The nanobody covered a largely helical face of a pyrimidine nucleoside phosphorylase C-terminal domain-containing protein from unclassified Ignavibacteria, along with the edge of a nearby strand. All structures and binding effects here were computed, with no experimental measurements behind them.

Target sequence: MKRNEYGILVQIKAKFDSTCIETGDAIKKGDPILWAKGTKQLYCMDSKEAQNYFEAKFDEEILSPSQKYY

Starting nanobody: QVQLQESGGGLVQAGGSLRLSCAASGRIGSNYASGWFRQAPGKEREFVAAVLNIGGTIYYADSVKGRFTISRDNAKNTVFLQMNSLKPEDTAVYYCAGIRFDVVEDGTKVTEYWGKGTQVTVSS

Modelled complex:
């Protein structure tokens, strides 16, 4: 892992059963989650962190002026 | 694979109301946003409103804020646009849109789905 990627949130499928650091909800192997790269911080899709992540993606991909003119 | 069908358009007098519906078929998933865009003759398609499945965050264009309300019925995979206090400037073809985000390890793949559109005409 590159140092400039430490802590960056990425969506993965969970590789183990685990727990959401924010909500305490169970995560099952195979679930879509957000992972802060290089850490043990995992976020379920119901978390506020996941909401913030996808809001940013929506703003970037859909609400950007350059993306509104196909 | 997602197919969208709008309904509820029509002719209405200024100050009136309409309710648009958009039924989605196919696989939706949690990483999905539902929304509405509109296009008036001779103009570019513009964003109207959207709601994200994750977290339920809602967006409105400034021109419709306070007059239009977007909502979802998750059991029916249906999104609605309640349009109140309609103005002649709201005249357009209204398109239902679905946006699916497939985040893979090397980036984000965005897939857009569009309905055929429904005409809304607001007479003065």
């Amino acid at each position: 892992m590159k140092r400039n990627e430490y802590g960056i949130l990425v969506q993965i499928k969970a590789k183990f059963d685990s727990t959401c650091i924010e909500t305490g909800d169970a995560i099952k192997k195979g679930d879509p989650i957000l992972w802060a790269k290089g850490t043990k911080q995992l976020y379920c899709m119901d978390s506020k962190e996941a909401q913030n992540y996808f809001e940013a993606k929506f703003d970037e991909e859909i609400l950007s002026p350059s993306q509104k003119y196909y | 694979q997602v197919q969208l069908q709008e309904s509820g358009g029509g002719l209405v007098q200024a100050g009136g109301s309409l309710r648009l519906s958009c039924a989605a078929s196919g696989r939706i998933g949690s990483n999905y946003a539902s929304g509405w865009f509109r296009q008036a003759p001779g103009k570019e398609r513009e964003f109207v409103a959207a709601v994200l499945n994750i977290g339920g965050t809602i967006y409105y264009a400034d021109s419709v804020k306070g007059r239009f309300t977007i909502s979802r019925d998750n059991a029916k995979n249906t999104v609605f646009l309640q349009m109140n206090s309609l103005k002649p400037e709201d005249t357009a073809v209204y398109y239902c849109a679905g946006i699916r985000f497939d985040v893979v390890e090397d980036g984000t793949k965005v897939t857009e789905y569009w309905g055929k559109g429904t005409q809304v005409t607001v007479s003065s």

Residues were numbered sequentially along each chain, without an antibody numbering scheme. Initially, CDR1 and CDR2 lay against target residues including Phe54, Glu55 and Phe58, while CDR3 reached Gln11, Lys57, Glu61 and Ile62. Each mutant was made from, and compared with, the best design so far, called the reference. All mutations were in the binder.

Histidine in place of Thr57, in CDR2, was predicted to be harmful. The threonine had hydrogen-bonded to target Gln51 and Glu55, and the mutant could not be placed reliably. A bulkier ring probably could not reproduce the small hydroxyl's bonding geometry.

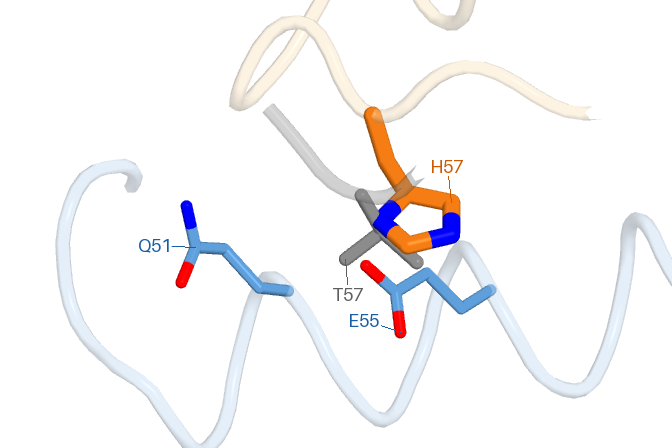
Histidine (new side chain, orange) in place of Thr57 (old, gray), beside target Gln51 and Glu55 (blue). In every panel, a dashed line is a polar contact in that particular model; the description keeps to bonds found in a majority of the models.

With valine in place of Leu52, also in CDR2, the modelled interface deteriorated. Leucine had rested against target Glu55 and Phe58. The mutant's pose was uncertain, but the shorter side chain may have filled that space poorly.

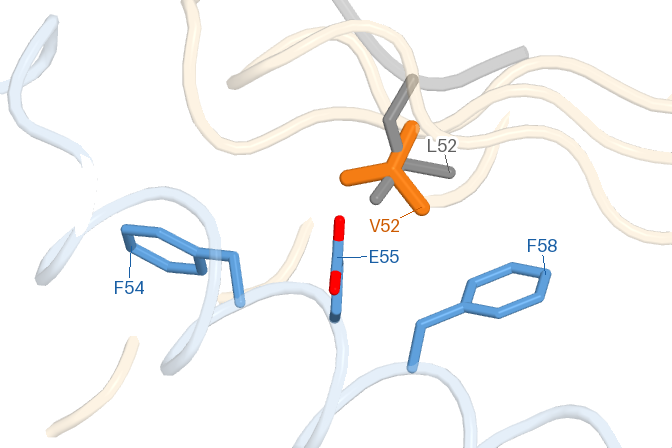
Valine in place of Leu52, near target Phe54, Glu55 and Phe58.

Alanine in place of Val103, in CDR3, was computed to be favorable. It kept the contact with target Gln11, while binder Thr108 gained packing against Tyr53 and Lys57, and binder Glu112 against Ile62. The smaller side chain perhaps let the loop settle closer. This mutant became the reference.

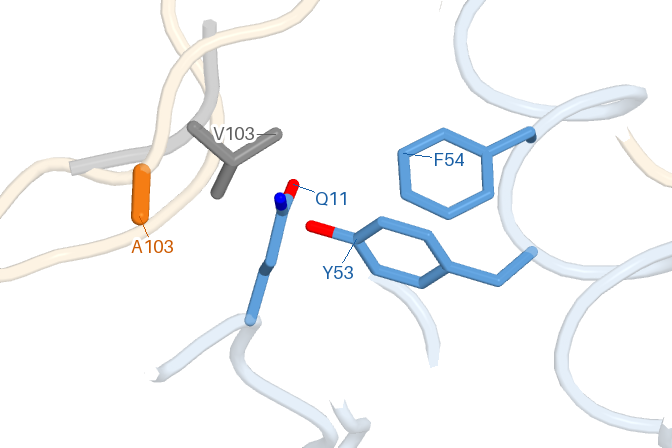
Alanine in place of Val103, with target Gln11, Tyr53 and Phe54.

Leucine in place of Gly55 (CDR2), with methionine in place of Phe101 (CDR3), was predicted to be very harmful. Gly55 had only grazed target Gln51, whereas Phe101 had nestled against Phe54, Lys57 and Phe58. No dependable pose emerged; either the lost ring or the added bulk could have been responsible.

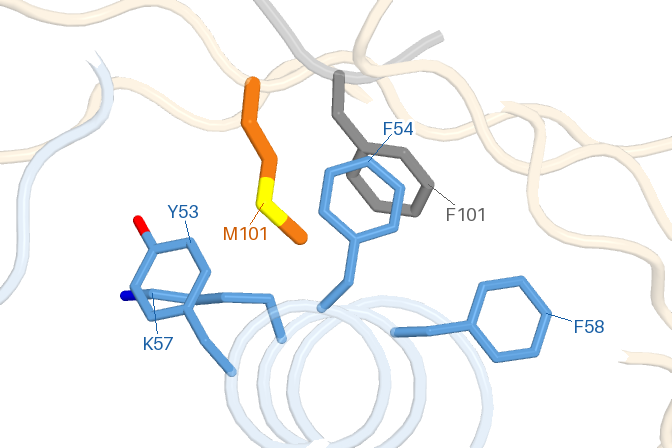
Methionine in place of Phe101, among target Tyr53, Phe54, Lys57 and Phe58.

Tryptophan in place of Leu52 and leucine in place of Phe101 made the modelled interface deteriorate sharply, leaving the pose unresolved. Both original residues had touched target Phe54 and Phe58, so enlarging one and shrinking the other plausibly spoiled a shared hydrophobic fit.

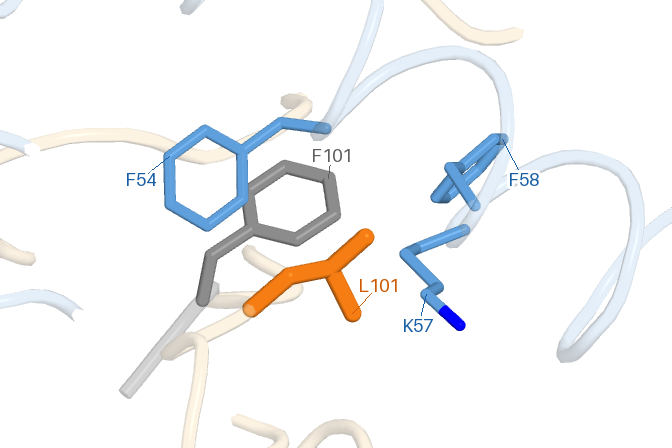
Leucine in place of Phe101, facing target Phe54, Lys57 and Phe58.

Proline in place of Leu52, paired with isoleucine in place of Thr108 in CDR3, was computed to be strongly unfavorable. The pose was again unreliable. Proline constrains the backbone and lacks leucine's reach, and isoleucine could not supply the threonine's hydrogen bond to target Tyr53, but their effects were not separated.

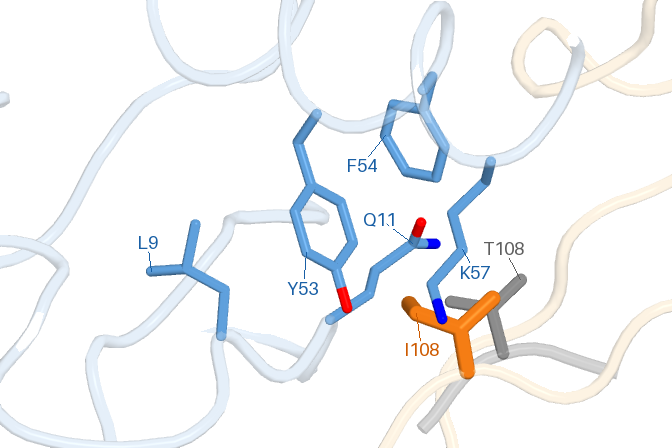
Isoleucine in place of Thr108, near target Leu9, Gln11, Tyr53, Phe54 and Lys57.

Phenylalanine in place of Asn31, in CDR1, was predicted to be very harmful. Asparagine had lain against target Phe54, and the mutant had no trustworthy placement. Despite the aromatic neighbor, there may have been too little room for another ring.

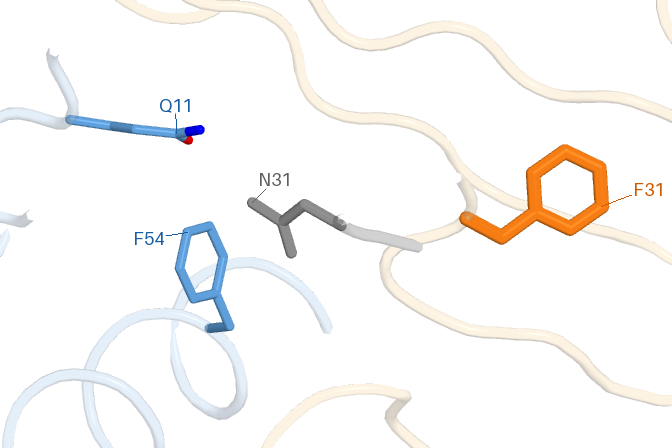
Phenylalanine in place of Asn31, laid onto the earlier pose beside target Gln11 and Phe54.

The combination of leucine in place of Phe101 and asparagine in place of Asp106, both in CDR3, was computed to be unfavorable. No clear pose was found. Asp106 had scarcely reached target Lys37, so losing the ring against Phe54, Lys57 and Phe58 seemed the likelier cause, although the lost charge could have contributed.

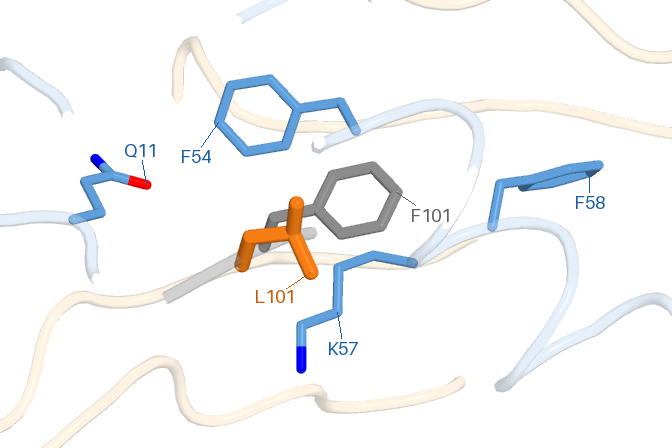
Leucine in place of Phe101, with target Gln11, Phe54, Lys57 and Phe58.

With asparagine in place of Asp102 and glutamate in place of Asp106, both in CDR3, the modelled interface improved. Position 102 still only brushed target Gln11, but Glu106 packed against Val10 and formed a salt bridge with Lys37, presumably through its longer reach. Neither mutation was tested alone, and both entered the reference.

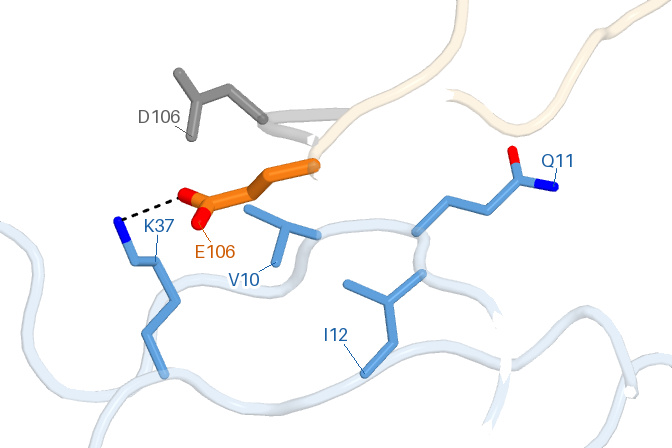
Glutamate in place of Asp106, with the old binder laid onto the new pose near target Val10, Gln11, Ile12 and Lys37.

Lysine in place of Leu52, together with asparagine in place of Glu105 in CDR3, was predicted to be severely harmful. Glu105 had made only glancing contact with target Gln11 and Ile12. The mutant's pose was doubtful, but a charged group probably suited the space beside Phe54 and Phe58 poorly, even with Glu55 nearby.

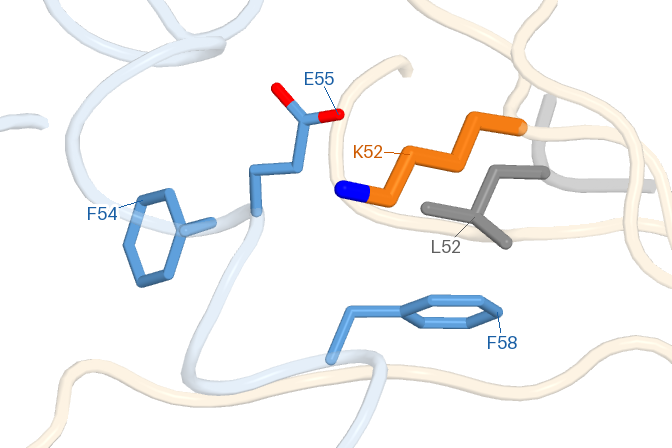
Lysine in place of Leu52, beside target Phe54, Glu55 and Phe58.

Serine in place of Asn31 and phenylalanine in place of Leu52 were computed to be very unfavorable together. Both positions kept their packing partners, yet binder Ala33 lost target Phe58, Ile54 lost Ala50, and Ala103 lost Lys13. The larger ring may have propped the surfaces apart, though serine's share was unknown.

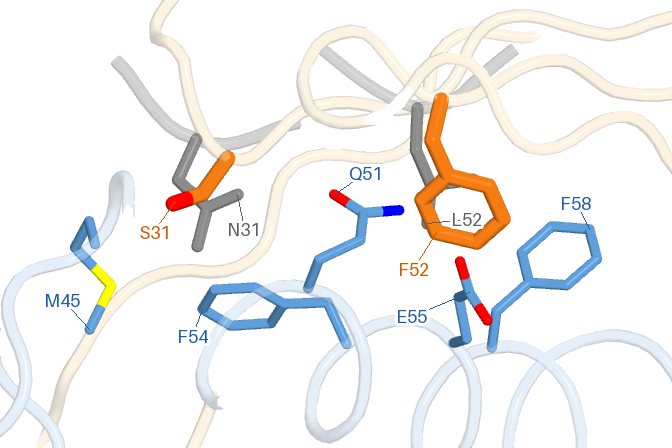
Serine in place of Asn31 and phenylalanine in place of Leu52, with target Met45, Gln51, Phe54, Glu55 and Phe58.

When serine in place of Asn31 was combined with valine in place of Thr108, the modelled interface deteriorated greatly. No pose was convincing. Valine resembles threonine in shape but lacks the hydroxyl for its hydrogen bonds to target Gln11 and Tyr53; shortening the residue against Phe54 might also have mattered.

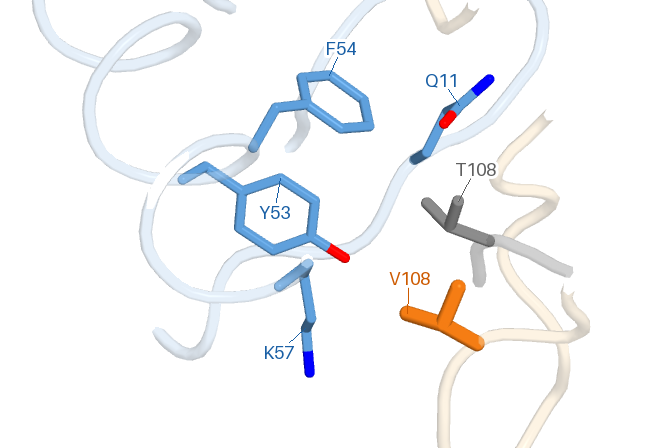
Valine in place of Thr108, near target Gln11, Tyr53, Phe54 and Lys57.

Proline in place of Ile99 and leucine in place of Val110, both in CDR3, were predicted to be very harmful. Position 99 lost target Ile62, and position 110 hardly reached Glu61. The binder shifted, bringing its Tyr32 onto Phe54, Lys57 and Phe58, while Asn31 and Phe101 left Phe54 and Ala103 left Gln11. The loop's base had possibly been distorted.

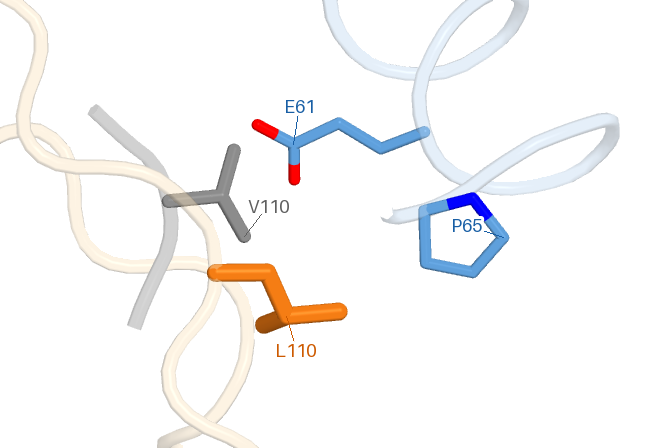
Leucine in place of Val110, with the old binder laid onto the new pose near target Glu61 and Pro65.

Proline in place of Ser30 (CDR1), with phenylalanine in place of Tyr59 (CDR2), was predicted to be helpful. Serine had made no lasting contact, whereas proline packed against target Met45. Phe59 kept Phe58 and Leu63 and added Glu55. The pose shifted: binder Phe101 and Asn102 gained backbone hydrogen bonds to Gln11, and Ala103 exchanged Lys13 for Ile12, while Glu106 lost Val10 and its Lys37 salt bridge. The new packing and strand contacts apparently outweighed those losses, and the pair joined the reference.

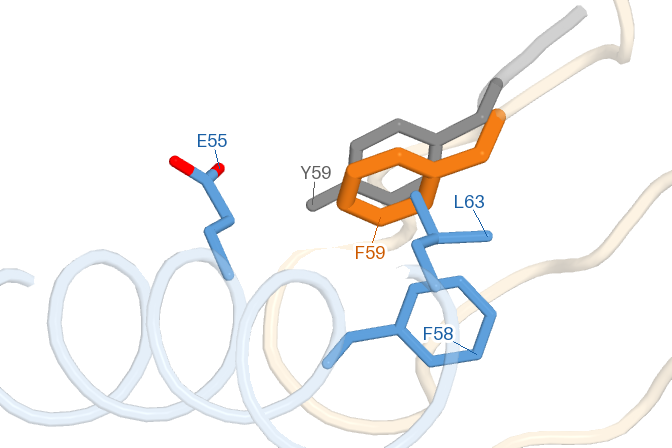
Phenylalanine in place of Tyr59, against target Glu55, Phe58 and Leu63.

Aspartate in place of Asn102 and valine in place of Ala103, both reversions, were computed to be strongly unfavorable. Valine still touched target Gln11 and Ile12, but the pose moved. Binder residues 31, 101 and 102 lost their hydrogen bonds to Gln11, and Pro30 left Met45. Thr108 gained bonds to Gln11 and Tyr53, which evidently did not compensate.

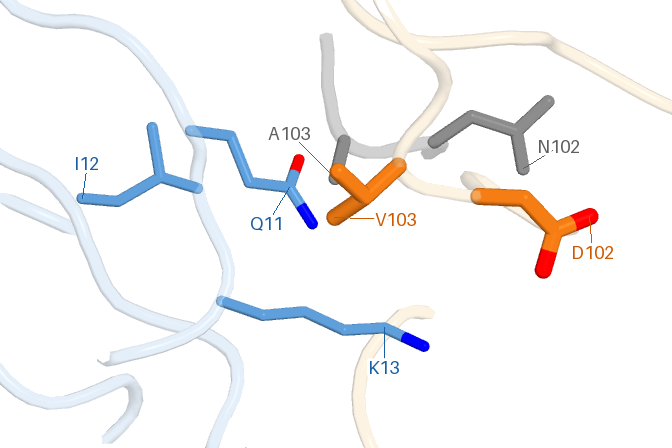
Aspartate in place of Asn102 and valine in place of Ala103, along target Gln11, Ile12 and Lys13.

With tyrosine in place of Phe59 and threonine in place of Val104 in CDR3, the modelled interface deteriorated markedly. Tyrosine lost target Glu55, and position 104 lost its backbone pairing with Gln11. Binder Asn31 and Asn102 also released Gln11, and Glu105 left Ile12, although Thr108 bonded to Tyr53. The loop seemed to have loosened from the strand, but the contacts did not reveal which added hydroxyl was responsible.

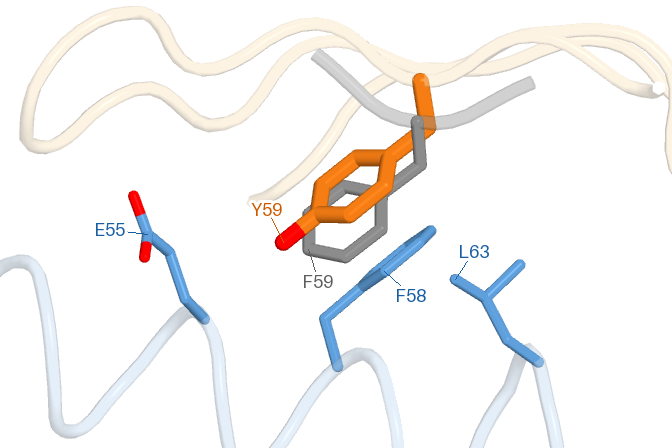
Tyrosine in place of Phe59, beside target Glu55, Phe58 and Leu63.

The best design overall carried Pro30, Phe59, Asn102, Ala103 and Glu106. It was predicted to be much more favorable than the start, with moderate confidence in its interface.

Final nanobody: QVQLQESGGGLVQAGGSLRLSCAASGRIGPNYASGWFRQAPGKEREFVAAVLNIGGTIFYADSVKGRFTISRDNAKNTVFLQMNSLKPEDTAVYYCAGIRFNAVEEGTKVTEYWGKGTQVTVSS

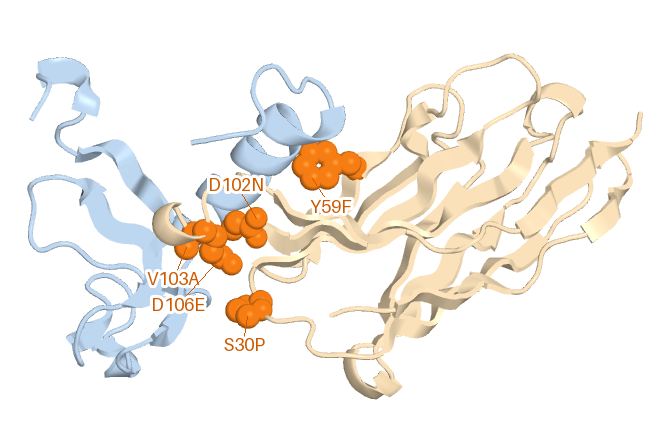
The final complex, with the target pale blue, the binder pale orange and side chains differing from the start as orange spheres.

The predictions favored a close hydrophobic fit around target Phe54 and Phe58, built from binder Leu52, Ile54 and aromatic rings at 59 and 101. Small polar residues suited the margins: Thr57 for target Gln51 and Glu55, and Asn31 for Gln11. Binder Pro30 covered Met45, Ile99 covered Ile62, and Lys109 formed a salt bridge with Glu61. Along the strand, the models favored CDR3 backbone bonds to Gln11, with neutral Asn102, small Ala103 and Val104. They argued against bulky rings at 31 or 57 and against replacing Leu52. Losing the Phe101 ring or Thr108 hydroxyl, or putting proline at 99, also looked worth avoiding, although that evidence came only from paired mutations.